How does an antibody hold on to a surface that mixes charged, polar and greasy side chains? Covering the greasy ones pays, but every charge buried along the way gives up water and needs a new partner. That is the problem posed by our site, a patch of helices, loops and strands on a GNAT family protein from Roseobacteraceae.

The target, possibly one domain of a larger protein: MHSLNEADKRARLTIGLFGEAHLDRGIGREAICLTLDHAFGDMGLHRVDLRVLSYNQHAIRCYTSCGFVHEGTEREAAWVGGAWHDDWIMGILADEHYERRK

The starting antibody Fv, with its heavy-chain and light-chain variable domains: VH: QVQLQESGPGLVKPSETLSLTCTVSGGSISTEFVDWGWIRQPPGKGLEWIGSIDSIGSTYYNPSLKSRVTISVDTSKNQFSLKMNSMTAADTAVYYCARTPEPDLRNLKDLLNNGFAYWGQGTLVTVSS VL: QSALTQPPSVSGAPGQRVAISCTGSSANINEYSKVHWYQQLPRTAPKLLIYGNNKRPSGVPDRFSGSQSGTSASLVITGLQPEDEADYFCQSEEDDGDTEVFGTGTKVTVL

The predicted pose of the binder on its target:
């Protein structure tokens, strides 16, 4: 977890995501959901969010399948491959995660 | 409306390389958030996914075929292609190209793998000596 | 790796209900990996019939429905009609999202 905010009970997921084009390798959906179990259970967080390159279709599908929701776009927030690209902001709430894990 | 059409030889000799092309009309090969796939079906048998390529050029292959498969895109011709090395009689099949549905970006909760919505007619490839 | 398992055939009279099972493993049918269904009429390409376990594309009648539970999925056809005689395939993906897997196929016969 990155960028922990204890007052608002939230953190940012940064497992190979921030500034990277490919998250479709080496991470399965179960591993992401175990990370969320820890964040919402052991750490008592209310919310987890992440950034993902707006064109990274397989990563976006992966996070969507785990219950993350698109919440906004940071226009031209990433410099990748000699060009500016948008970042998507995706988030999930503790209640949403527990409902899916049940 | 998006249409897909396979083209290539119907007969390939054992050990040779298959090359098929899928021509896209009524839409762009560069469409975002879609996957372009190759699927085959041996006569009288089921469907087997060979591989896919996404709109940013990333390729995904069936692990059992990966060592001899290459999928590529030619954006200037609005086409994507399948190359399969070392063909054998077991590779005789109808070969389909296909595309996933374009998501409604106003409903982003549905950005998931939603199956293959568009299919070519299929082309029979026979591997025979 | 392995295909999803479906019964080779099912049959029913017009108006009846038939169900087709699709059995996988925790690696390819689970809470993250949704199941899609295809109808293949004789000598035609497959047609997407159900996606995301239970959603119908435009133009698919509501007598077709899907569900998923545990490591299995089911396609149900109610009010069976002669034009429903076809092959039906399920599909899912492995947990990493990189590999697509089809079912073995089921022939539906309308008596």
């Amino acid at each position: 977890m990155h960028s922990l905010n204890e007052a608002d009970k939230r953190a940012r997921l940064t497992i190979g995501l921030f500034g990277e084009a490919h998250l479709d390798r080496g991470i399965g959906r179960e591993a992401i959901c175990l990370t969320l179990d820890h964040a919402f259970g052991d750490m008592g967080l209310h919310r987890v969010d992440l950034r993902v390159l707006s064109y990274n279709q397989h990563a976006i599908r992966c996070y969507t399948s785990c219950g993350f929701v698109h919440e906004g776009t940071e226009r031209e927030a990433a410099w990748v491959g000699g060009a500016w690209h948008d970042d998507w902001i995706m988030g999930i709430l503790a209640d949403e995660h527990y409902e899916r894990r049940k | 409306q998006v249409q897909l059409q396979e083209s290539g030889p119907g007969l390939v000799k054992p050990s040779e390389t298959l090359s098929l092309t899928c021509t896209v009309s009524g839409g762009s090969i560069s469409t975002e958030f879609v996957d372009w796939g190759w699927i085959r079906q041996p006569p009288g048998k089921g469907l087997e996914w060979i591989g896919s390529i996404d709109s940013i050029g990333s390729t995904y292959y069936n692990p059992s075929l990966k060592s001899r498969v290459t999928i590529s895109v030619d954006t200037s011709k609005n086409q994507f292609s399948l190359k399969m090395n070392s063909m054998t009689a077991a590779d005789t099949a109808v070969y389909y190209c296909a595309r996933t549905p374009e998501p409604d970006l106003r409903n982003l909760k549905d950005l998931l793998n939603n199956g293959f919505a568009y299919w070519g007619q299929g082309t029979l490839v026979t591997v025979s000596s | 790796q392995s295909a999803l398992t479906q019964p080779p055939s099912v049959s029913g009279a017009p108006g009846q209900r038939v169900a087709i099972s699709c059995t996988g493993s925790s690696a390819n049918i689970n809470e993250y990996s949704k199941v899609h269904w295809y109808q293949q009429l004789p000598r035609t390409a497959p047609k997407l019939l159900i996606y995301g376990n239970n959603k119908r594309p435009s133009g698919v009648p509501d007598r077709f429905s899907g569900s998923q539970s545990g490591t299995s999925a089911s396609l149900v056809i109610t009010g069976l009609q002669p034009e429903d005689e076809a092959d039906y395939f399920c599909q899912s993906e492995e947990d990493d999202g990189d590999t697509e897997v089809f079912g073995t196929g089921t022939k539906v016969t309308v008596l």

Residues are numbered sequentially along each chain, without an antibody numbering scheme. All the structures and binding effects here are computed, and none is measured. Each candidate is made from the best design so far, which we call the baseline, and compared with it.

## Candidate 1

We begin with heavy-chain S55T and light-chain E31H, a pair predicted to be harmless, though no improvement, so the baseline stays. In CDR-H2, threonine keeps serine's hydroxyl group, and the hydrogen bond to the target's Gln57 survives. In CDR-L1, Glu31 forms a salt bridge with the target's Arg101, whereas histidine only grazes its Arg100 and Lys102. That bridge may be worth little, perhaps because water competes for both charges.

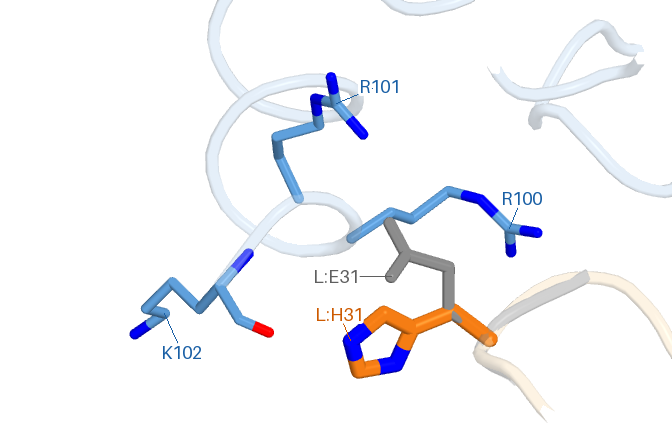
Light-chain E31H near the target's Arg100, Arg101 and Lys102, with the old side chain gray, the new one orange and target residues blue. Each close-up shows one of several predicted models, with close polar atoms joined by dashes; some don't hold up in repeat predictions, and the text doesn't count them.

## Candidate 2

Next is heavy-chain F33H, in CDR-H1. The predicted effect is neutral, and we keep phenylalanine. Its ring lies against the target's Gln57 and Ile60. Histidine gives up Ile60 but meets the target's Tyr55 and hydrogen-bonds to the backbone of its Ser54, while the binder's backbone bond to Gln57 persists. Elsewhere, heavy-chain Leu105 reaches the target's Trp88, and light-chain Glu93 pairs with its Arg61. Gains and losses apparently cancel.

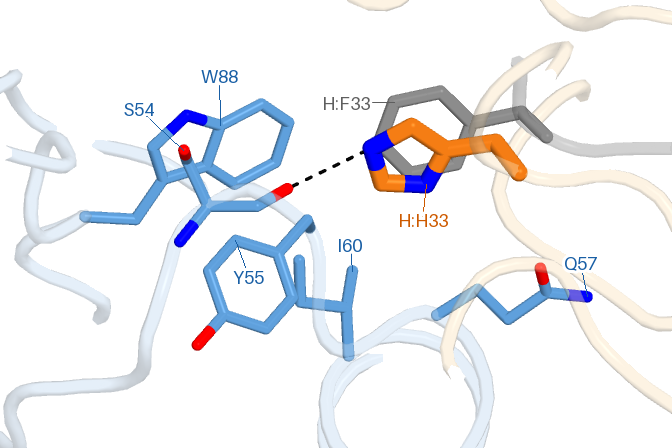
Heavy-chain F33H with the target's Ser54, Tyr55, Gln57, Ile60 and Trp88.

## Candidate 3

Light-chain G97A, in CDR-L3, is predicted to be harmful and is dropped. Gly97 only brushes the target's Arg29 and His58, and with alanine the complex cannot be modelled reliably, so we have no new contacts to read. Why should a methyl group matter? Glycine allows close approaches and backbone angles that other residues resist, and this loop may need either.

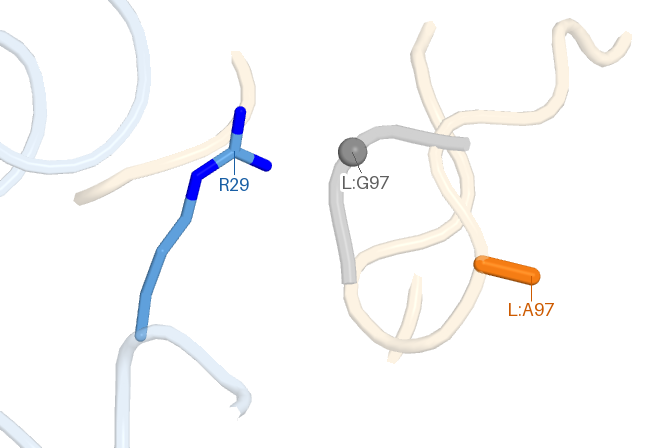
Light-chain G97A beside the target's Arg29, with the candidate overlaid on the baseline pose.

## Candidate 4

With heavy-chain I56P, in CDR-H2, the design is predicted to bind more tightly and becomes the baseline. Isoleucine rests against the target's Tyr55, and proline keeps that contact while adding its Gln57. Proline's ring sits well against aromatic faces and restricts the backbone, which may steady the loop.

In the light chain, Glu93 gains a salt bridge to the target's Arg61, and the backbone of Gly97 bonds to its His58. The same bridge appeared in candidate 2 without a net gain, so it is unlikely to be the whole explanation.

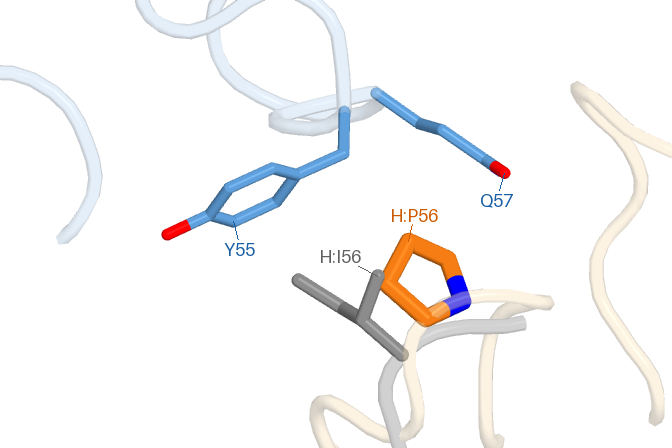
Heavy-chain I56P with the target's Tyr55 and Gln57.

## Candidate 5

Now take heavy-chain D54T and A117Q with light-chain K34Y. Together they are predicted to stabilize the complex, and all three go forward. In CDR-H2, Asp54 hardly reaches the target's Gln57 and His58, while threonine settles against Gln57. Position 117 in CDR-H3 and position 34 in CDR-L1 have no lasting target contact before or after.

The neighbors rearrange too. Heavy-chain Asp35 trades its salt bridge with the target's Arg61 for a hydrogen bond to Gln57, and heavy-chain Leu108 and Leu111 gain contact with the target's Ile60 and Arg61, respectively. Heavy-chain Pro56 lets go of Gln57, and Thr59 loses a backbone bond to the target's Arg25. Removing a poorly paired charge at position 54 could help, but we cannot apportion the credit.

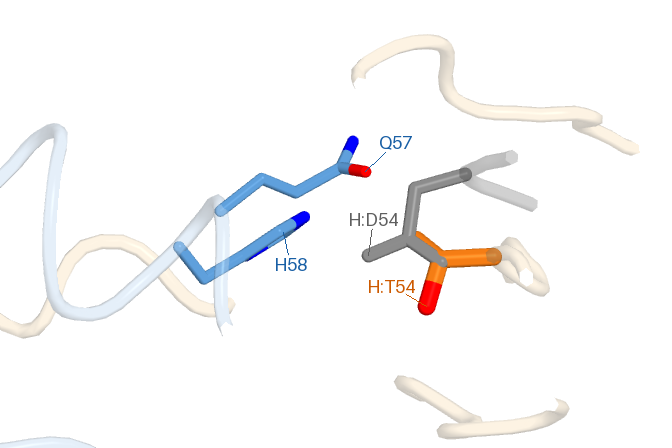
Heavy-chain D54T with the target's Gln57 and His58.

## Candidate 6

Heavy-chain E32S and L108I, combined with light-chain E93Y, make a poorer predicted binder, which we set aside. In CDR-H1, serine loses Glu32's faint contact with the target's Gln57. In CDR-H3, Leu108 spans the target's Ile60, Thr64 and Trp88, whereas isoleucine meets its His70 and Trp88. In CDR-L3, Glu93 pairs with the target's Arg29 and Arg61; tyrosine can lie against Arg61 but cannot balance either charge.

The whole binder shifts. Heavy-chain Phe33 slides toward the target's Ser54 and Tyr55, and Val34 loses its backbone bond to Gln57. The lost salt bridges are a plausible cause, though not an isolated one.

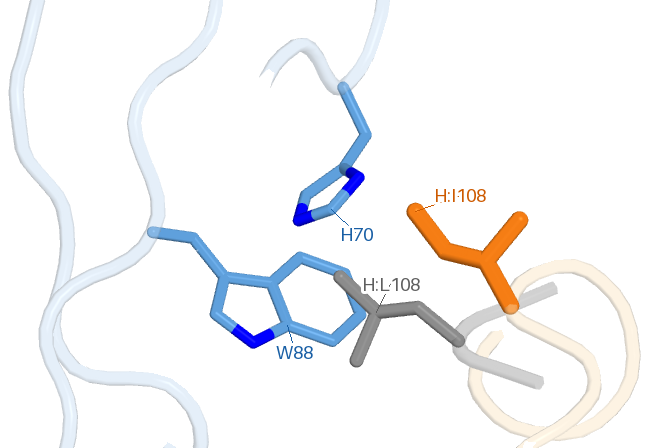
Heavy-chain L108I near the target's His70 and Trp88, with the baseline overlaid on the new pose.

## Candidate 7

Heavy-chain L112I with light-chain D96N is predicted to bind much more weakly and is not kept. Leu112, in CDR-H3, fits against Arg61, Thr64 and Ser65 on a target helix. Asp96, in CDR-L3, forms a salt bridge with the target's Arg25. No dependable arrangement emerges for the candidate. These replacements look conservative, yet isoleucine moves a branch next to the backbone and asparagine removes a charge. Either could be responsible.

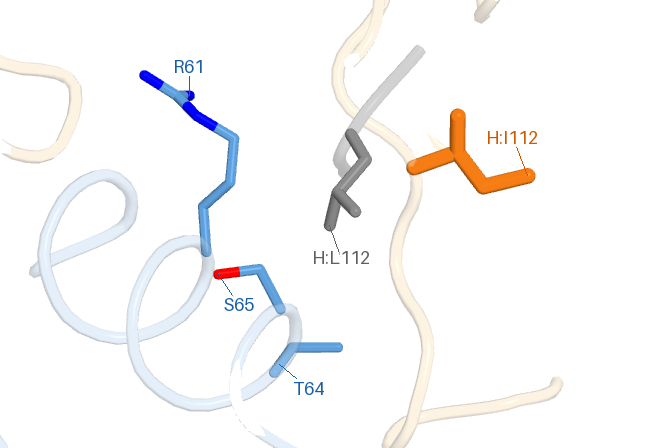
Heavy-chain L112I near the target's Arg61, Thr64 and Ser65, with the candidate overlaid on the baseline pose.

## Candidate 8

For heavy-chain D110S with light-chain E31A, predicted binding is essentially unchanged, and the baseline stands. Position 110, in CDR-H3, has no persistent target contact as either residue. Alanine at light-chain position 31 gives up the salt bridge to the target's Arg101 and puts nothing in its place. As in candidate 1, the bridge looks dispensable.

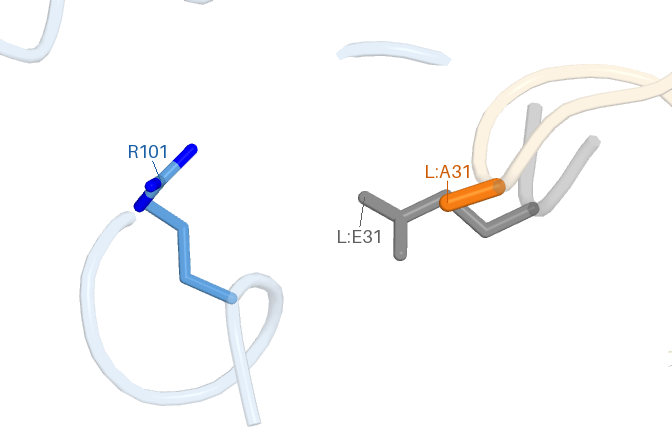
Light-chain E31A with the target's Arg101.

## Candidate 9

Here we have heavy-chain S55D and K109H with light-chain D95T. The predicted effect is strongly negative, so none is retained. In this baseline, heavy-chain Ser55 only skims the target's Tyr55 and Gln57, and Lys109, in CDR-H3, its Thr64. Asp95, in CDR-L3, is closely engaged, lying against the target's Gly28 and Arg29 and hydrogen-bonding to the backbone of its Arg29 and Glu30.

That is the start of a helix, where free backbone NH groups welcome a carboxylate. Threonine may be too short and lacks the charge. Still, the candidate yields no trustworthy structure, and the other replacements may contribute.

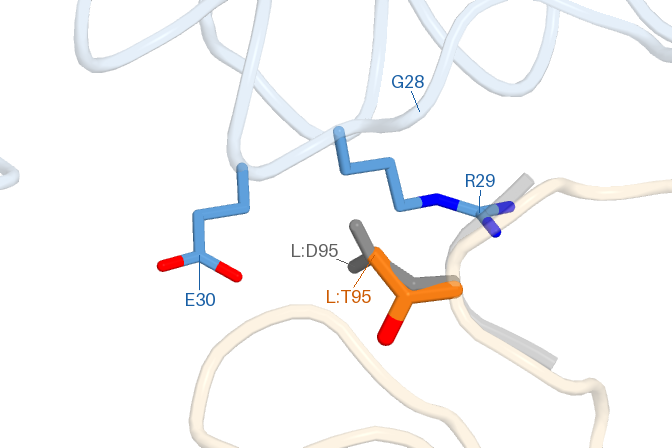
Light-chain D95T near the target's Gly28, Arg29 and Glu30, with the candidate overlaid on the baseline pose.

## Candidate 10

Heavy-chain Y60E and light-chain G97Q are predicted to destabilize the complex severely, and we discard them. Tyr60, in CDR-H2, leans on the target's His58, while the backbone of Gly97 now bonds to its His58 and Arg61. The new placement is too uncertain to interpret. Glutamate removes an aromatic surface, and glutamine adds bulk where even alanine was unfavorable, so both sides of His58 may suffer.

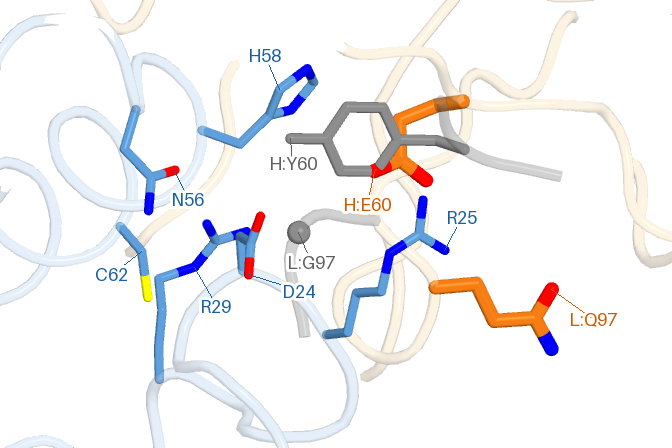
Heavy-chain Y60E and light-chain G97Q with the target's Asp24, Arg25, Arg29, Asn56, His58 and Cys62.

## Candidate 11

Combining heavy-chain F33Q and L108Y with light-chain Y32D gives a far poorer predicted binder, and the baseline holds. Phe33 covers the target's Gln57 and Ile60, and Leu108 its Ile60, Thr64 and Trp88. Tyr32, in CDR-L1, rests on the target's Arg29 and Cys33 and hydrogen-bonds to its Arg101.

Aspartate might seem attractive near arginines, but it cannot supply tyrosine's reach or broad face. With another ring removed at position 33, extra bulk at position 108 and no reliable model, the cause remains open.

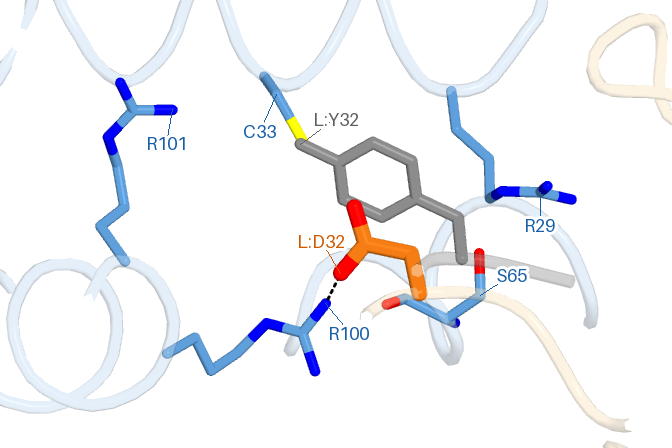
Light-chain Y32D with the target's Arg29, Cys33, Ser65, Arg100 and Arg101.

## Candidate 12

Heavy-chain E32F and L108N, together with light-chain E93D, are predicted to be very harmful and are left behind. The binder's position becomes uncertain, so we reason from the old contacts. Phenylalanine adds bulk where Glu32 just grazes the target's Gln57. Asparagine offers a polar amide to the largely greasy patch that Leu108 covers. Aspartate keeps Glu93's charge but may be too short to span the target's Arg29 and Arg61. Any of these could matter.

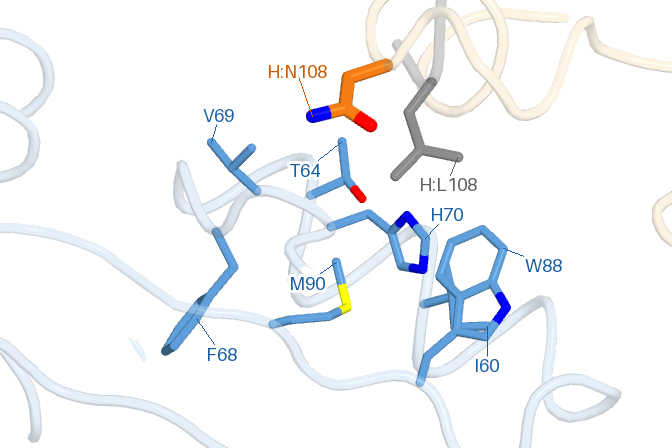
Heavy-chain L108N with the target's Ile60, Thr64, Phe68, Val69, His70, Trp88 and Met90.

## Candidate 13

On its own, heavy-chain L111G is predicted to bind more weakly, so leucine stays. This CDR-H3 side chain covers the target's Ile60 and Arg61, and glycine makes no sustained contact. Heavy-chain Leu108 also loses the target's Ile60, and Leu112 its Ser65. Heavy-chain Asp35 switches from the target's Gln57 back to a salt bridge with Arg61, which does not make up the loss. Leu111 probably supplies nonpolar surface and supports its neighbors as well.

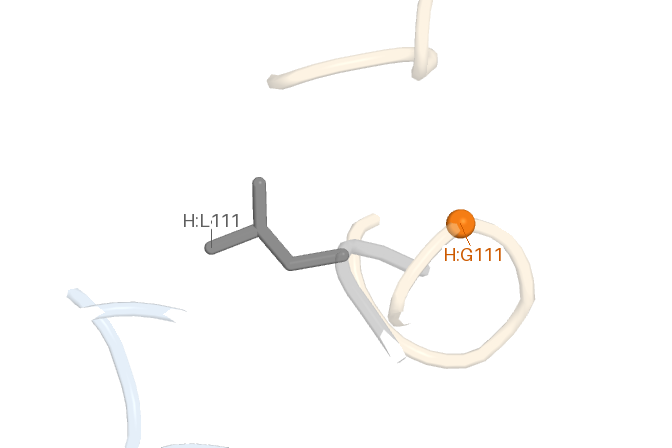
Heavy-chain L111G, with the baseline overlaid on the new pose and no target residue near enough to draw.

## Candidate 14

For heavy-chain F33Y and V34F with light-chain E94Y, the predicted effect is sharply negative, and none goes forward. Phe33 and Val34, in CDR-H1, both bond to the target's Gln57 through their backbones, and Glu94, in CDR-L3, does likewise with its Arg29. Such bonds can survive a replacement only if the loop keeps its shape. Larger side chains may distort these loops, though without a credible structure we cannot say where.

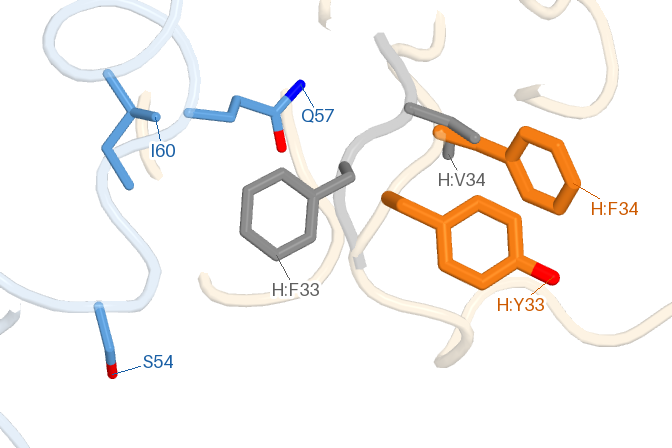
Heavy-chain F33Y and V34F near the target's Ser54, Gln57 and Ile60, with the candidate overlaid on the baseline pose.

## Candidate 15

Heavy-chain G115Y with light-chain E31A is predicted to be helpful, and this becomes the baseline. Position 115, in CDR-H3, stays out of regular contact with the target, and Ala31 again gives up the bridge to the target's Arg101. Light-chain Asp98 gains a hydrogen bond to the target's His58, while heavy-chain Asn114 leaves its Arg61.

Since E31A was part of a neutral pair in candidate 8, it is tempting to suppose that tyrosine braces the loop. But neither replacement is tested alone, and the contacts offer no clear explanation.

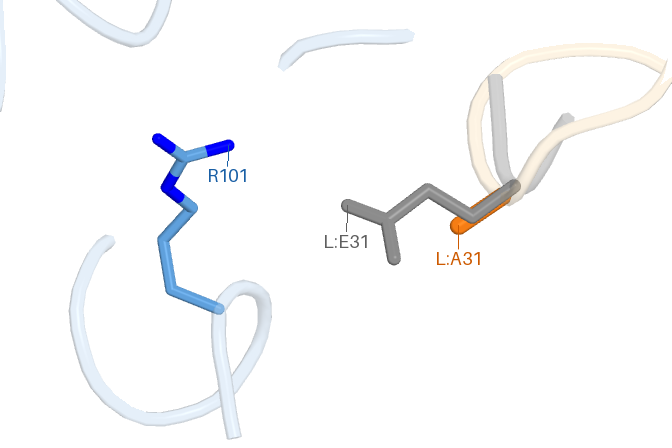
Light-chain E31A with the target's Arg101.

## What the target wants

Candidate 15 is the best design overall, carrying heavy-chain D54T, I56P, G115Y and A117Q and light-chain E31A and K34Y. It is a far better predicted binder than the starting antibody, with moderate confidence in the modelled interface.

Its sequence: VH: QVQLQESGPGLVKPSETLSLTCTVSGGSISTEFVDWGWIRQPPGKGLEWIGSITSPGSTYYNPSLKSRVTISVDTSKNQFSLKMNSMTAADTAVYYCARTPEPDLRNLKDLLNNYFQYWGQGTLVTVSS VL: QSALTQPPSVSGAPGQRVAISCTGSSANINAYSYVHWYQQLPRTAPKLLIYGNNKRPSGVPDRFSGSQSGTSASLVITGLQPEDEADYFCQSEEDDGDTEVFGTGTKVTVL

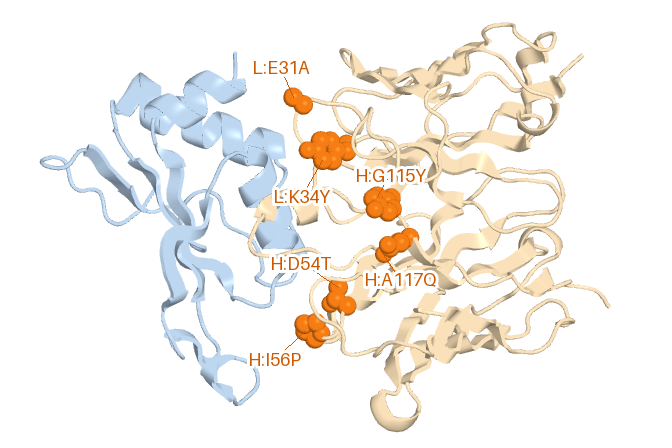
The final complex, with the target pale blue, the binder pale orange and side chains that differ from the start as orange spheres.

Around the target's Tyr55, Gln57 and His58, the predictions favor heavy-chain proline at 56 and a ring at 33, where phenylalanine and histidine fare alike. The best model adds Thr54, aromatic Tyr60 and hydrogen bonds from Asp35 and the backbone of residues 33 and 34. Across the target's helix from Ile60 to Ser65 and on to Trp88, they favor keeping heavy-chain leucines at 108, 111 and 112, with the clearest evidence for 111.

For the light chain, they favor glycine at 97 and, on evidence from combined replacements, Glu93 between the target's Arg29 and Arg61, Asp95 at the start of its helix, Asp96 toward its Arg25, and Tyr32 against its Arg29 and Cys33. The salt bridge from light-chain position 31 appears optional.

The predictions argue against adding a side chain at light-chain position 97 or removing the one at heavy-chain position 111. They also suggest caution in altering the acidic residues of CDR-L3 or crowding CDR-H1, even with replacements that look conservative.